# Fitting a nanobody to an ArsR/SmtB transcription factor

One glutamate stands out on this ArsR/SmtB family transcription factor from Halocatena marina: it sits in a helix where the starting nanobody's CDR1 and CDR3 loops both reach it.

Target: MALLPQREGSRDLSTESRILELNSAEADGALETLTSETTRTVLSIIYEQPSLPSEIRDEIDTSLQNVHYHLQKLEEGELIEPVGTSYSKKGREMTVYAPAYDEIVLVAGRDSTYHQVKEFIR

Starting nanobody: EVQLVESGGGLVQPGGSLRLSCAASGFLVNLLKMSWVRQAPGKGLEWVADIRGSGSTTYYVDSVKGRFTISRDNAKKSLYLQMNSLRAEDTAVYYCARLRRLDDGGYTLLHRGQGTLVTVSS

That glutamate is the target's E59. Numbering runs sequentially along each chain, without an antibody scheme, and all substitutions are in the binder. Every structure and effect on binding here is computed, not measured.

## 1. T108R

Q: What does T108R, in CDR3, do to the starting design?

A: Predicted affinity is essentially unchanged. The threonine has no consistent partner, whereas arginine rests against target Q49, and binder R100 gains a hydrogen bond to the same residue. These added contacts bring no clear benefit, so the starting design remains the incumbent, our best so far.

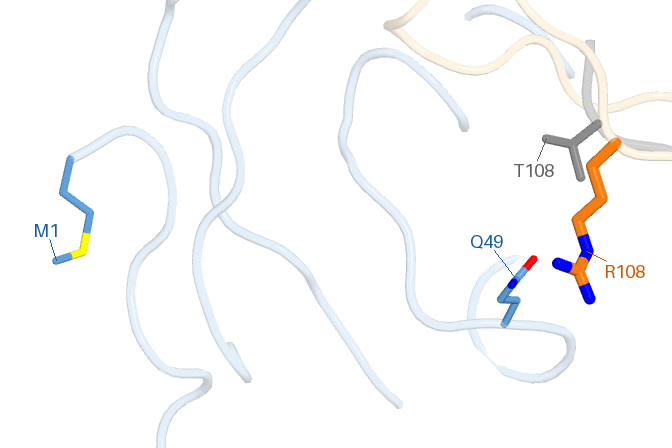
T108R near target M1 and Q49, with the old side chain gray, the new one orange and target residues blue. Only one of the repeated predictions is pictured each time, with dashes for its possible hydrogen bonds; the discussion ignores those that don't recur across predictions.

## 2. L110E

Q: How does L110E, also in CDR3, fare?

A: It is predicted to be severely damaging and is dropped. The leucine only grazes target Q49 and E59, yet the mutant cannot be placed reliably on the target. A plausible cause is repulsion between the new carboxylate and target E48 and E59.

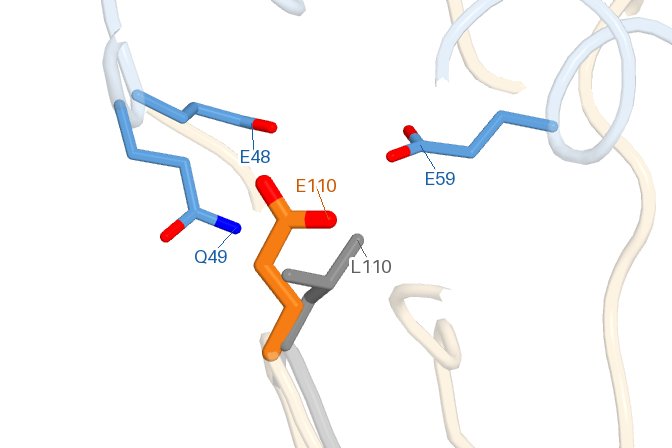
L110E overlaid on the incumbent's pose, with target E48, Q49 and E59.

## 3. R100F/Y107R

Q: What follows from the CDR3 pair R100F/Y107R?

A: Predicted affinity increases, and this mutant becomes the incumbent. Binder R100 forms salt bridges with target E55 and E59 and a hydrogen bond to S51; phenylalanine gives these up and lies against target Q49, E55 and E59. Binder K33 now pairs with target E59, while binder D103 gains contact with target L52 and a hydrogen bond to S54.

Neither residue at binder position 107 holds a steady contact here. The phenyl ring may suit the carbon stretches of the target's polar side chains, but neither substitution can be credited alone.

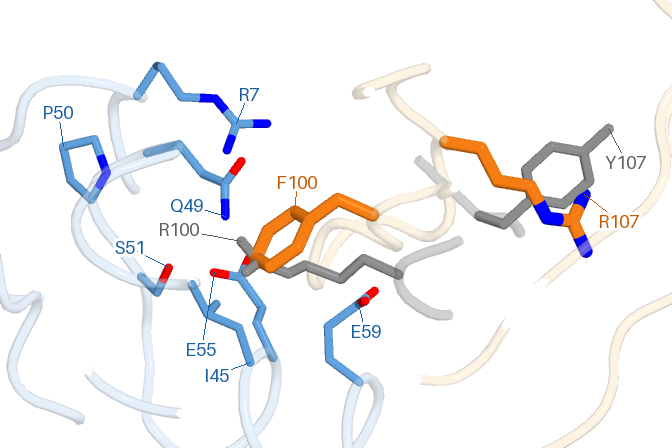
R100F/Y107R with target Q49, S51, E55 and E59.

## 4. F100H

Q: Suppose F100H makes that ring polar. What happens?

A: This is predicted to weaken binding, so phenylalanine stays. Histidine keeps the same neighbors and adds hydrogen bonds to target Q49 and E59, while framework L45 and W47 reach target L3 and M1. However, binder K33 loses its salt bridge to target E59, and binder L110 leaves target Q49. The new bonds may not repay these losses and the cost of shedding water.

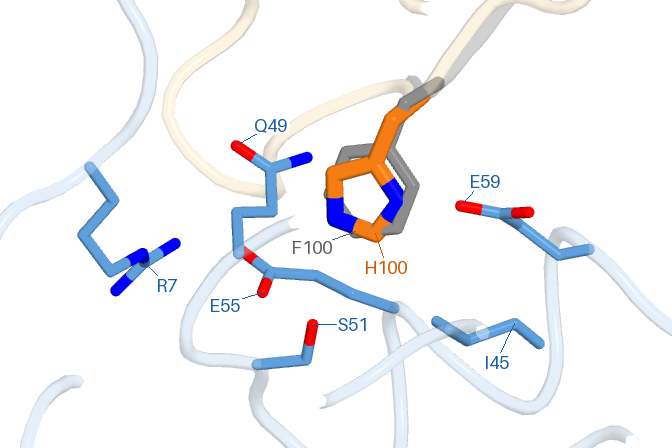
F100H among target I45, Q49, E55 and E59.

## 5. R98E

Q: What is the effect of reversing a CDR3 charge with R98E?

A: Predicted affinity decreases sharply, and the incumbent stands. Binder R98 forms salt bridges with target E48 and E59; with glutamate there, no dependable complex emerges. Attraction has presumably turned into repulsion.

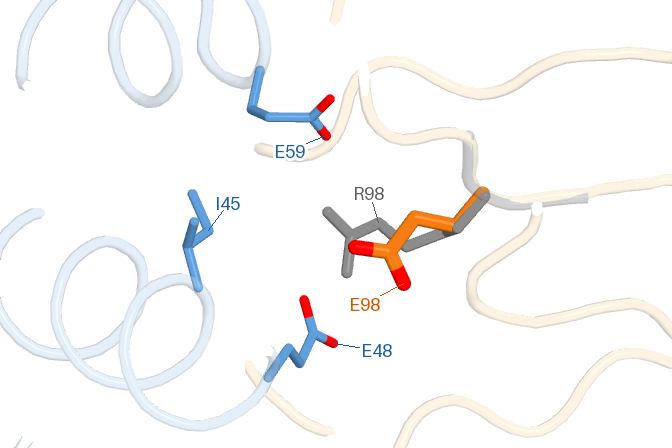
R98E overlaid on the incumbent's pose, with target I45, E48 and E59.

## 6. S54P/F100H

Q: Where does S54P/F100H, spanning CDR2 and CDR3, land?

A: It is far inferior by the score and is discarded. In the incumbent, binder S54 hydrogen-bonds to target D61 through both backbone and side chain; the mutant's docking is uncertain. Proline lacks both the hydroxyl and the backbone NH, which may explain why the pair does worse than F100H alone.

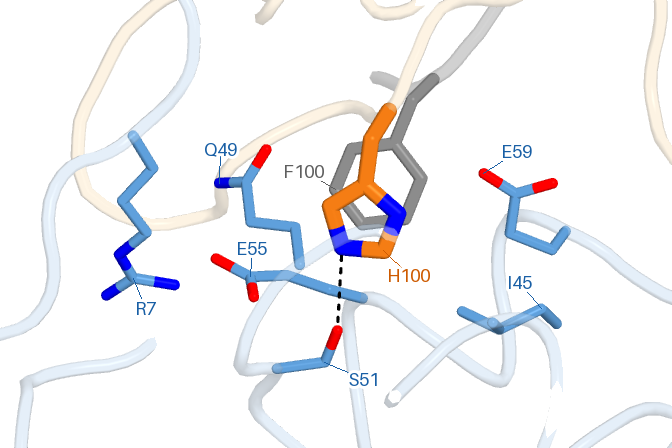
The F100H substitution of this pair, with target Q49, E55 and E59.

## 7. D103E

Q: D103E lengthens a CDR3 side chain by one carbon. Does it matter?

A: It is predicted to strengthen binding and joins the incumbent. Both acids touch target L52 and E55 and hydrogen-bond to target S54 and, through their backbone, E55. Glutamate also reaches target S88 and bonds to the backbone of K89, while its charge no longer crowds E55 in this model. Extra reach is the likely advantage.

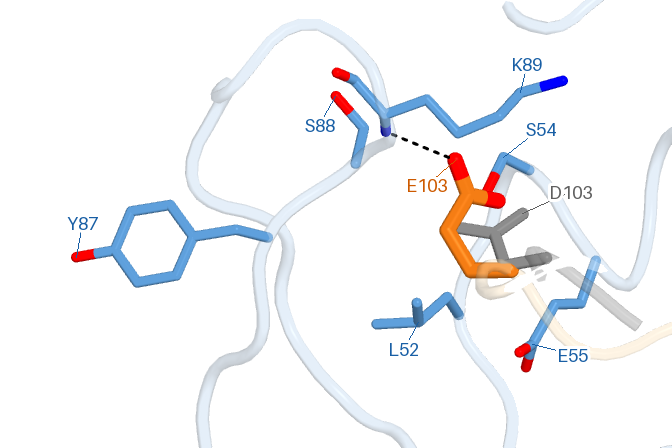
D103E beside target L52, S54, E55, S88 and K89.

## 8. T108R

Q: How does T108R behave in the present incumbent?

A: It is predicted to be tolerated, with no clear gain, and is not kept. Threonine brushes target P5, and arginine brushes target L4, P5 and Q49. Such glancing contacts seem to count for little.

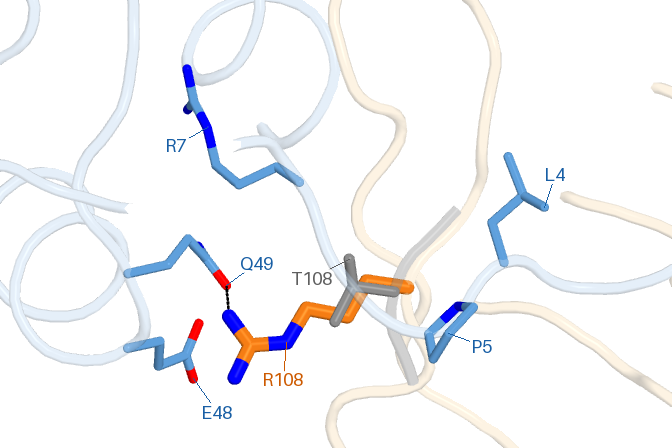
T108R near target L4, P5 and Q49.

## 9. L28Y/L31Y

Q: What comes of putting tyrosines into CDR1 with L28Y/L31Y?

A: The pair is predicted to be harmful, so both leucines remain. Binder position 28 shifts from target R40 to T41 and S44. Position 31 gains a hydrogen bond to target E37 but loses T38 and T41, and binder S54 gains a backbone bond to target D61. Leucines may fit this helical surface more snugly, though we cannot say which substitution is responsible.

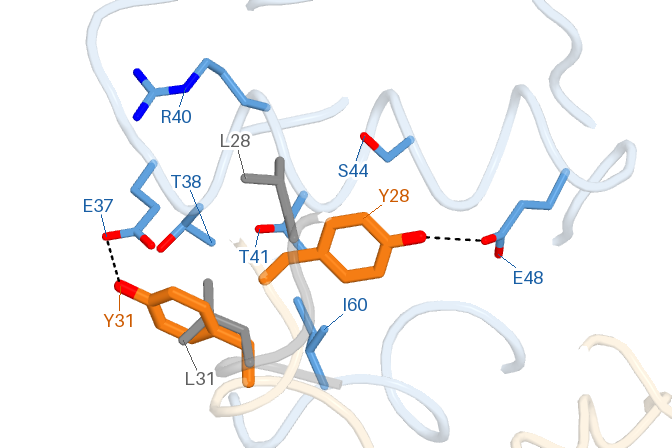
L28Y/L31Y with target E37, T38, R40, T41 and S44.

## 10. R52S

Q: And if R52S shortens a side chain in CDR2?

A: The mutant is superior by the score and takes over as incumbent. Arginine hydrogen-bonds to the backbone of target D58 and leans on D61, whereas serine scarcely reaches D61. Elsewhere, binder L110 settles against target E48. The local contacts do not explain the gain; perhaps a smaller residue lets the nanobody seat better.

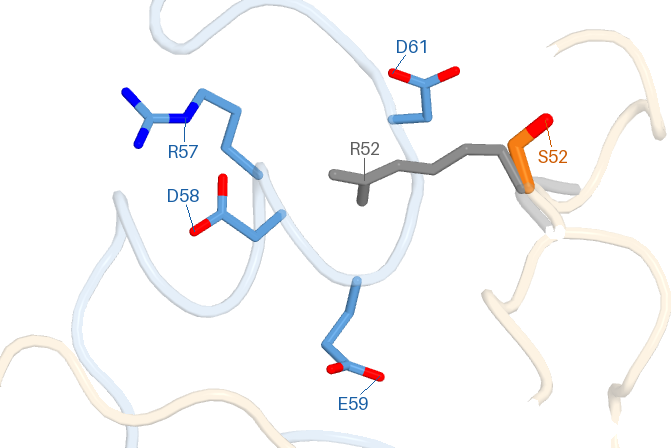
R52S beside target D58, E59 and D61.

## 11. R98N

Q: What does a neutral, polar residue do in CDR3, as in R98N?

A: It is predicted to weaken binding greatly and is rejected. No convincing binding arrangement is found. Asparagine can hydrogen-bond, but it lacks the charge, and probably the length, to replace arginine's salt bridges to target E48 and E59.

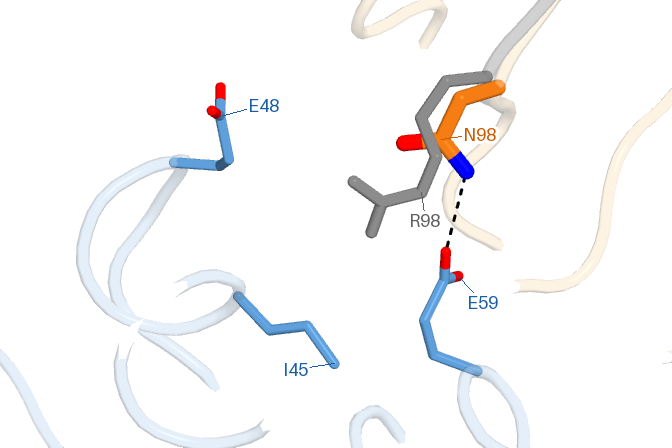
R98N with target I45, E48 and E59.

## 12. R98L

Q: How about a hydrophobic residue there, R98L?

A: Predicted affinity decreases steeply again, and arginine stays. Leucine cannot pair with target E48 or E59, and the complex is left poorly defined. With acidic, polar and hydrophobic replacements all failing, we can infer a need for a long, positive side chain.

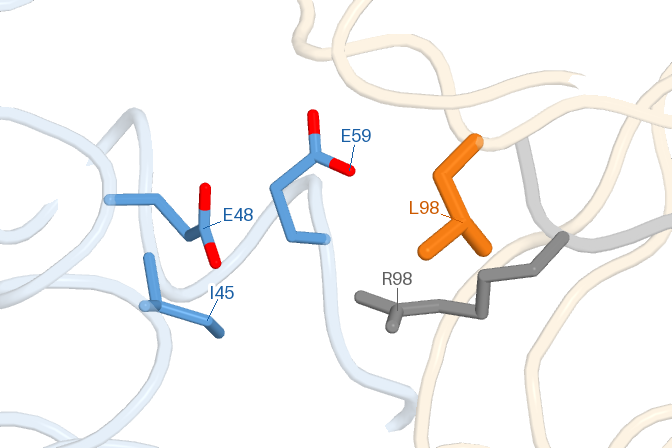
R98L with target I45, E48 and E59.

## 13. K33R/F100R

Q: K33R/F100R places arginines in CDR1 and CDR3. What results?

A: The mutant is inferior by the score and is set aside. Binder position 33 keeps its backbone bond to target E59 but moves its salt bridge to D58. Binder R100 pairs with target E55 and E59 and hydrogen-bonds to P50 and S51, giving up the ring's contact with I45 and Q49. Binder E103 also loses its hold on target L52 and E55. Charge pairing apparently fails to offset lost packing, although the substitutions are not separated.

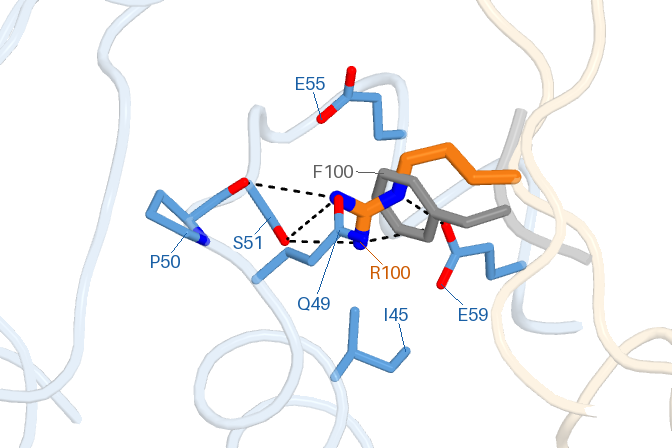
The F100R substitution of this pair, with target I45, Q49, S51, E55 and E59.

## 14. L110I

Q: L110I moves a side-chain branch in CDR3. What changes?

A: The substitution is predicted to be advantageous and is carried forward. Leucine touches target E48; isoleucine keeps that contact and adds target Q6, while binder T108 meets target L4. A closer fit to the target's N-terminal loop may be the reason. The gain comes even though binder E103 now sits near the like charge of target E55.

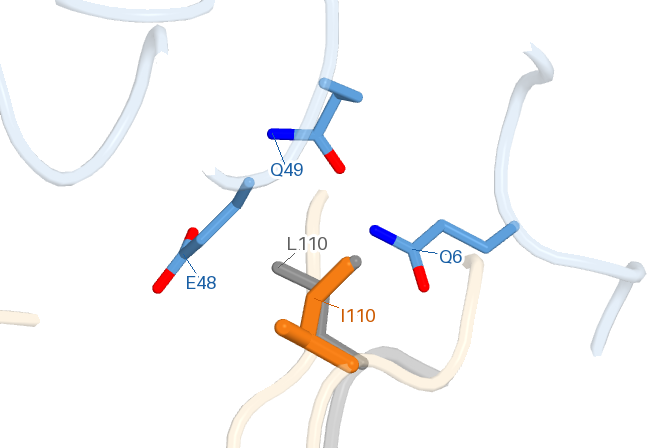
L110I beside target Q6, E48 and Q49.

## 15. D104T

Q: What happens when D104T removes a negative charge from CDR3?

A: It is predicted to be harmless but no real help, so the incumbent is unchanged. Either residue merely skims target K89. The close approach of binder E103 to target E55 disappears without evident benefit, suggesting that this repulsion is minor.

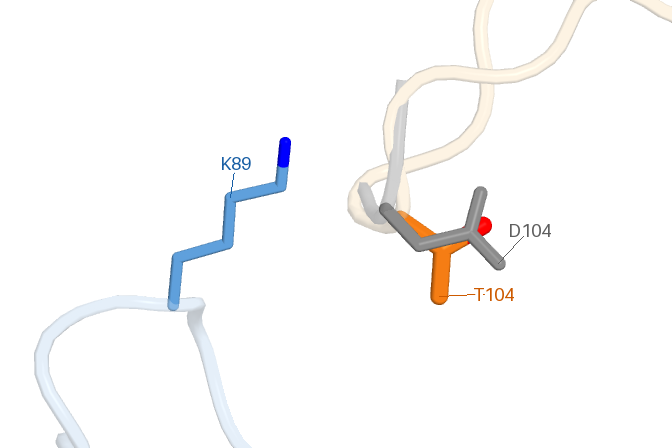
D104T near target K89.

## 16. L99A

Q: What does trimming a CDR3 leucine with L99A do?

A: Predicted affinity decreases, and the leucine is retained. It rests against target L3, whereas alanine loses that contact and only grazes target E59. The missing hydrophobic contact probably accounts for the decline.

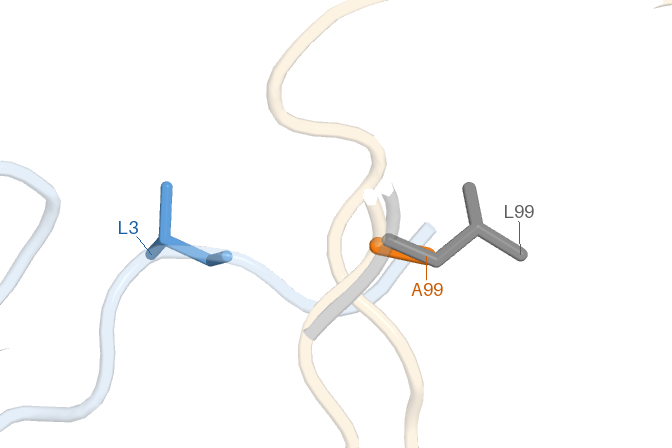
L99A near target L3.

## What this target wants

The best design carries R52S/R100F/D103E/Y107R/L110I. It is far superior to the start by the score, and its interface is predicted with confidence.

Final nanobody: EVQLVESGGGLVQPGGSLRLSCAASGFLVNLLKMSWVRQAPGKGLEWVADISGSGSTTYYVDSVKGRFTISRDNAKKSLYLQMNSLRAEDTAVYYCARLFRLEDGGRTLIHRGQGTLVTVSS

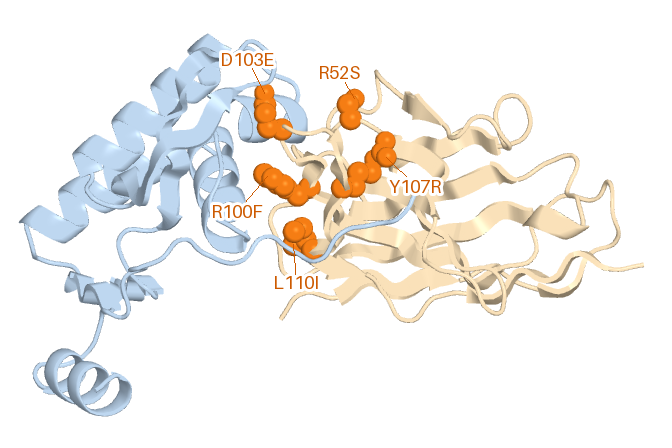
The whole final complex, with the target pale blue, the binder pale orange and side chains that differ from the start as orange spheres.

Above all, the predictions favor arginine at binder position 98, bridging target E48 and E59. Around it they favor binder K33, also paired with target E59, together with a nonpolar ring at 100 lying over target I45, Q49, S51, E55 and E59. Glutamate at binder 103 reaches target S88 and K89, and serine is preferred to arginine at 52.

Aliphatic side chains supply much of the rest. Binder L28, L31 and L32 cover the target helix from E37 to I45, while binder L99 and I110 engage the target's N-terminal loop. Binder R107 also ends up there, touching target M1 and L3 and bonding backbone to backbone with L4, though its own contribution is untested. Binder positions 104 and 108 tolerate the substitutions tried.

The predictions argue against replacing binder R98, placing an acid at 110, shrinking L99 or using histidine at 100, especially with proline at 54. They also disfavor paired tyrosines at 28 and 31 and paired arginines at 33 and 100. Acidic as this site is, they favor a few well-placed positive charges surrounded by close packing.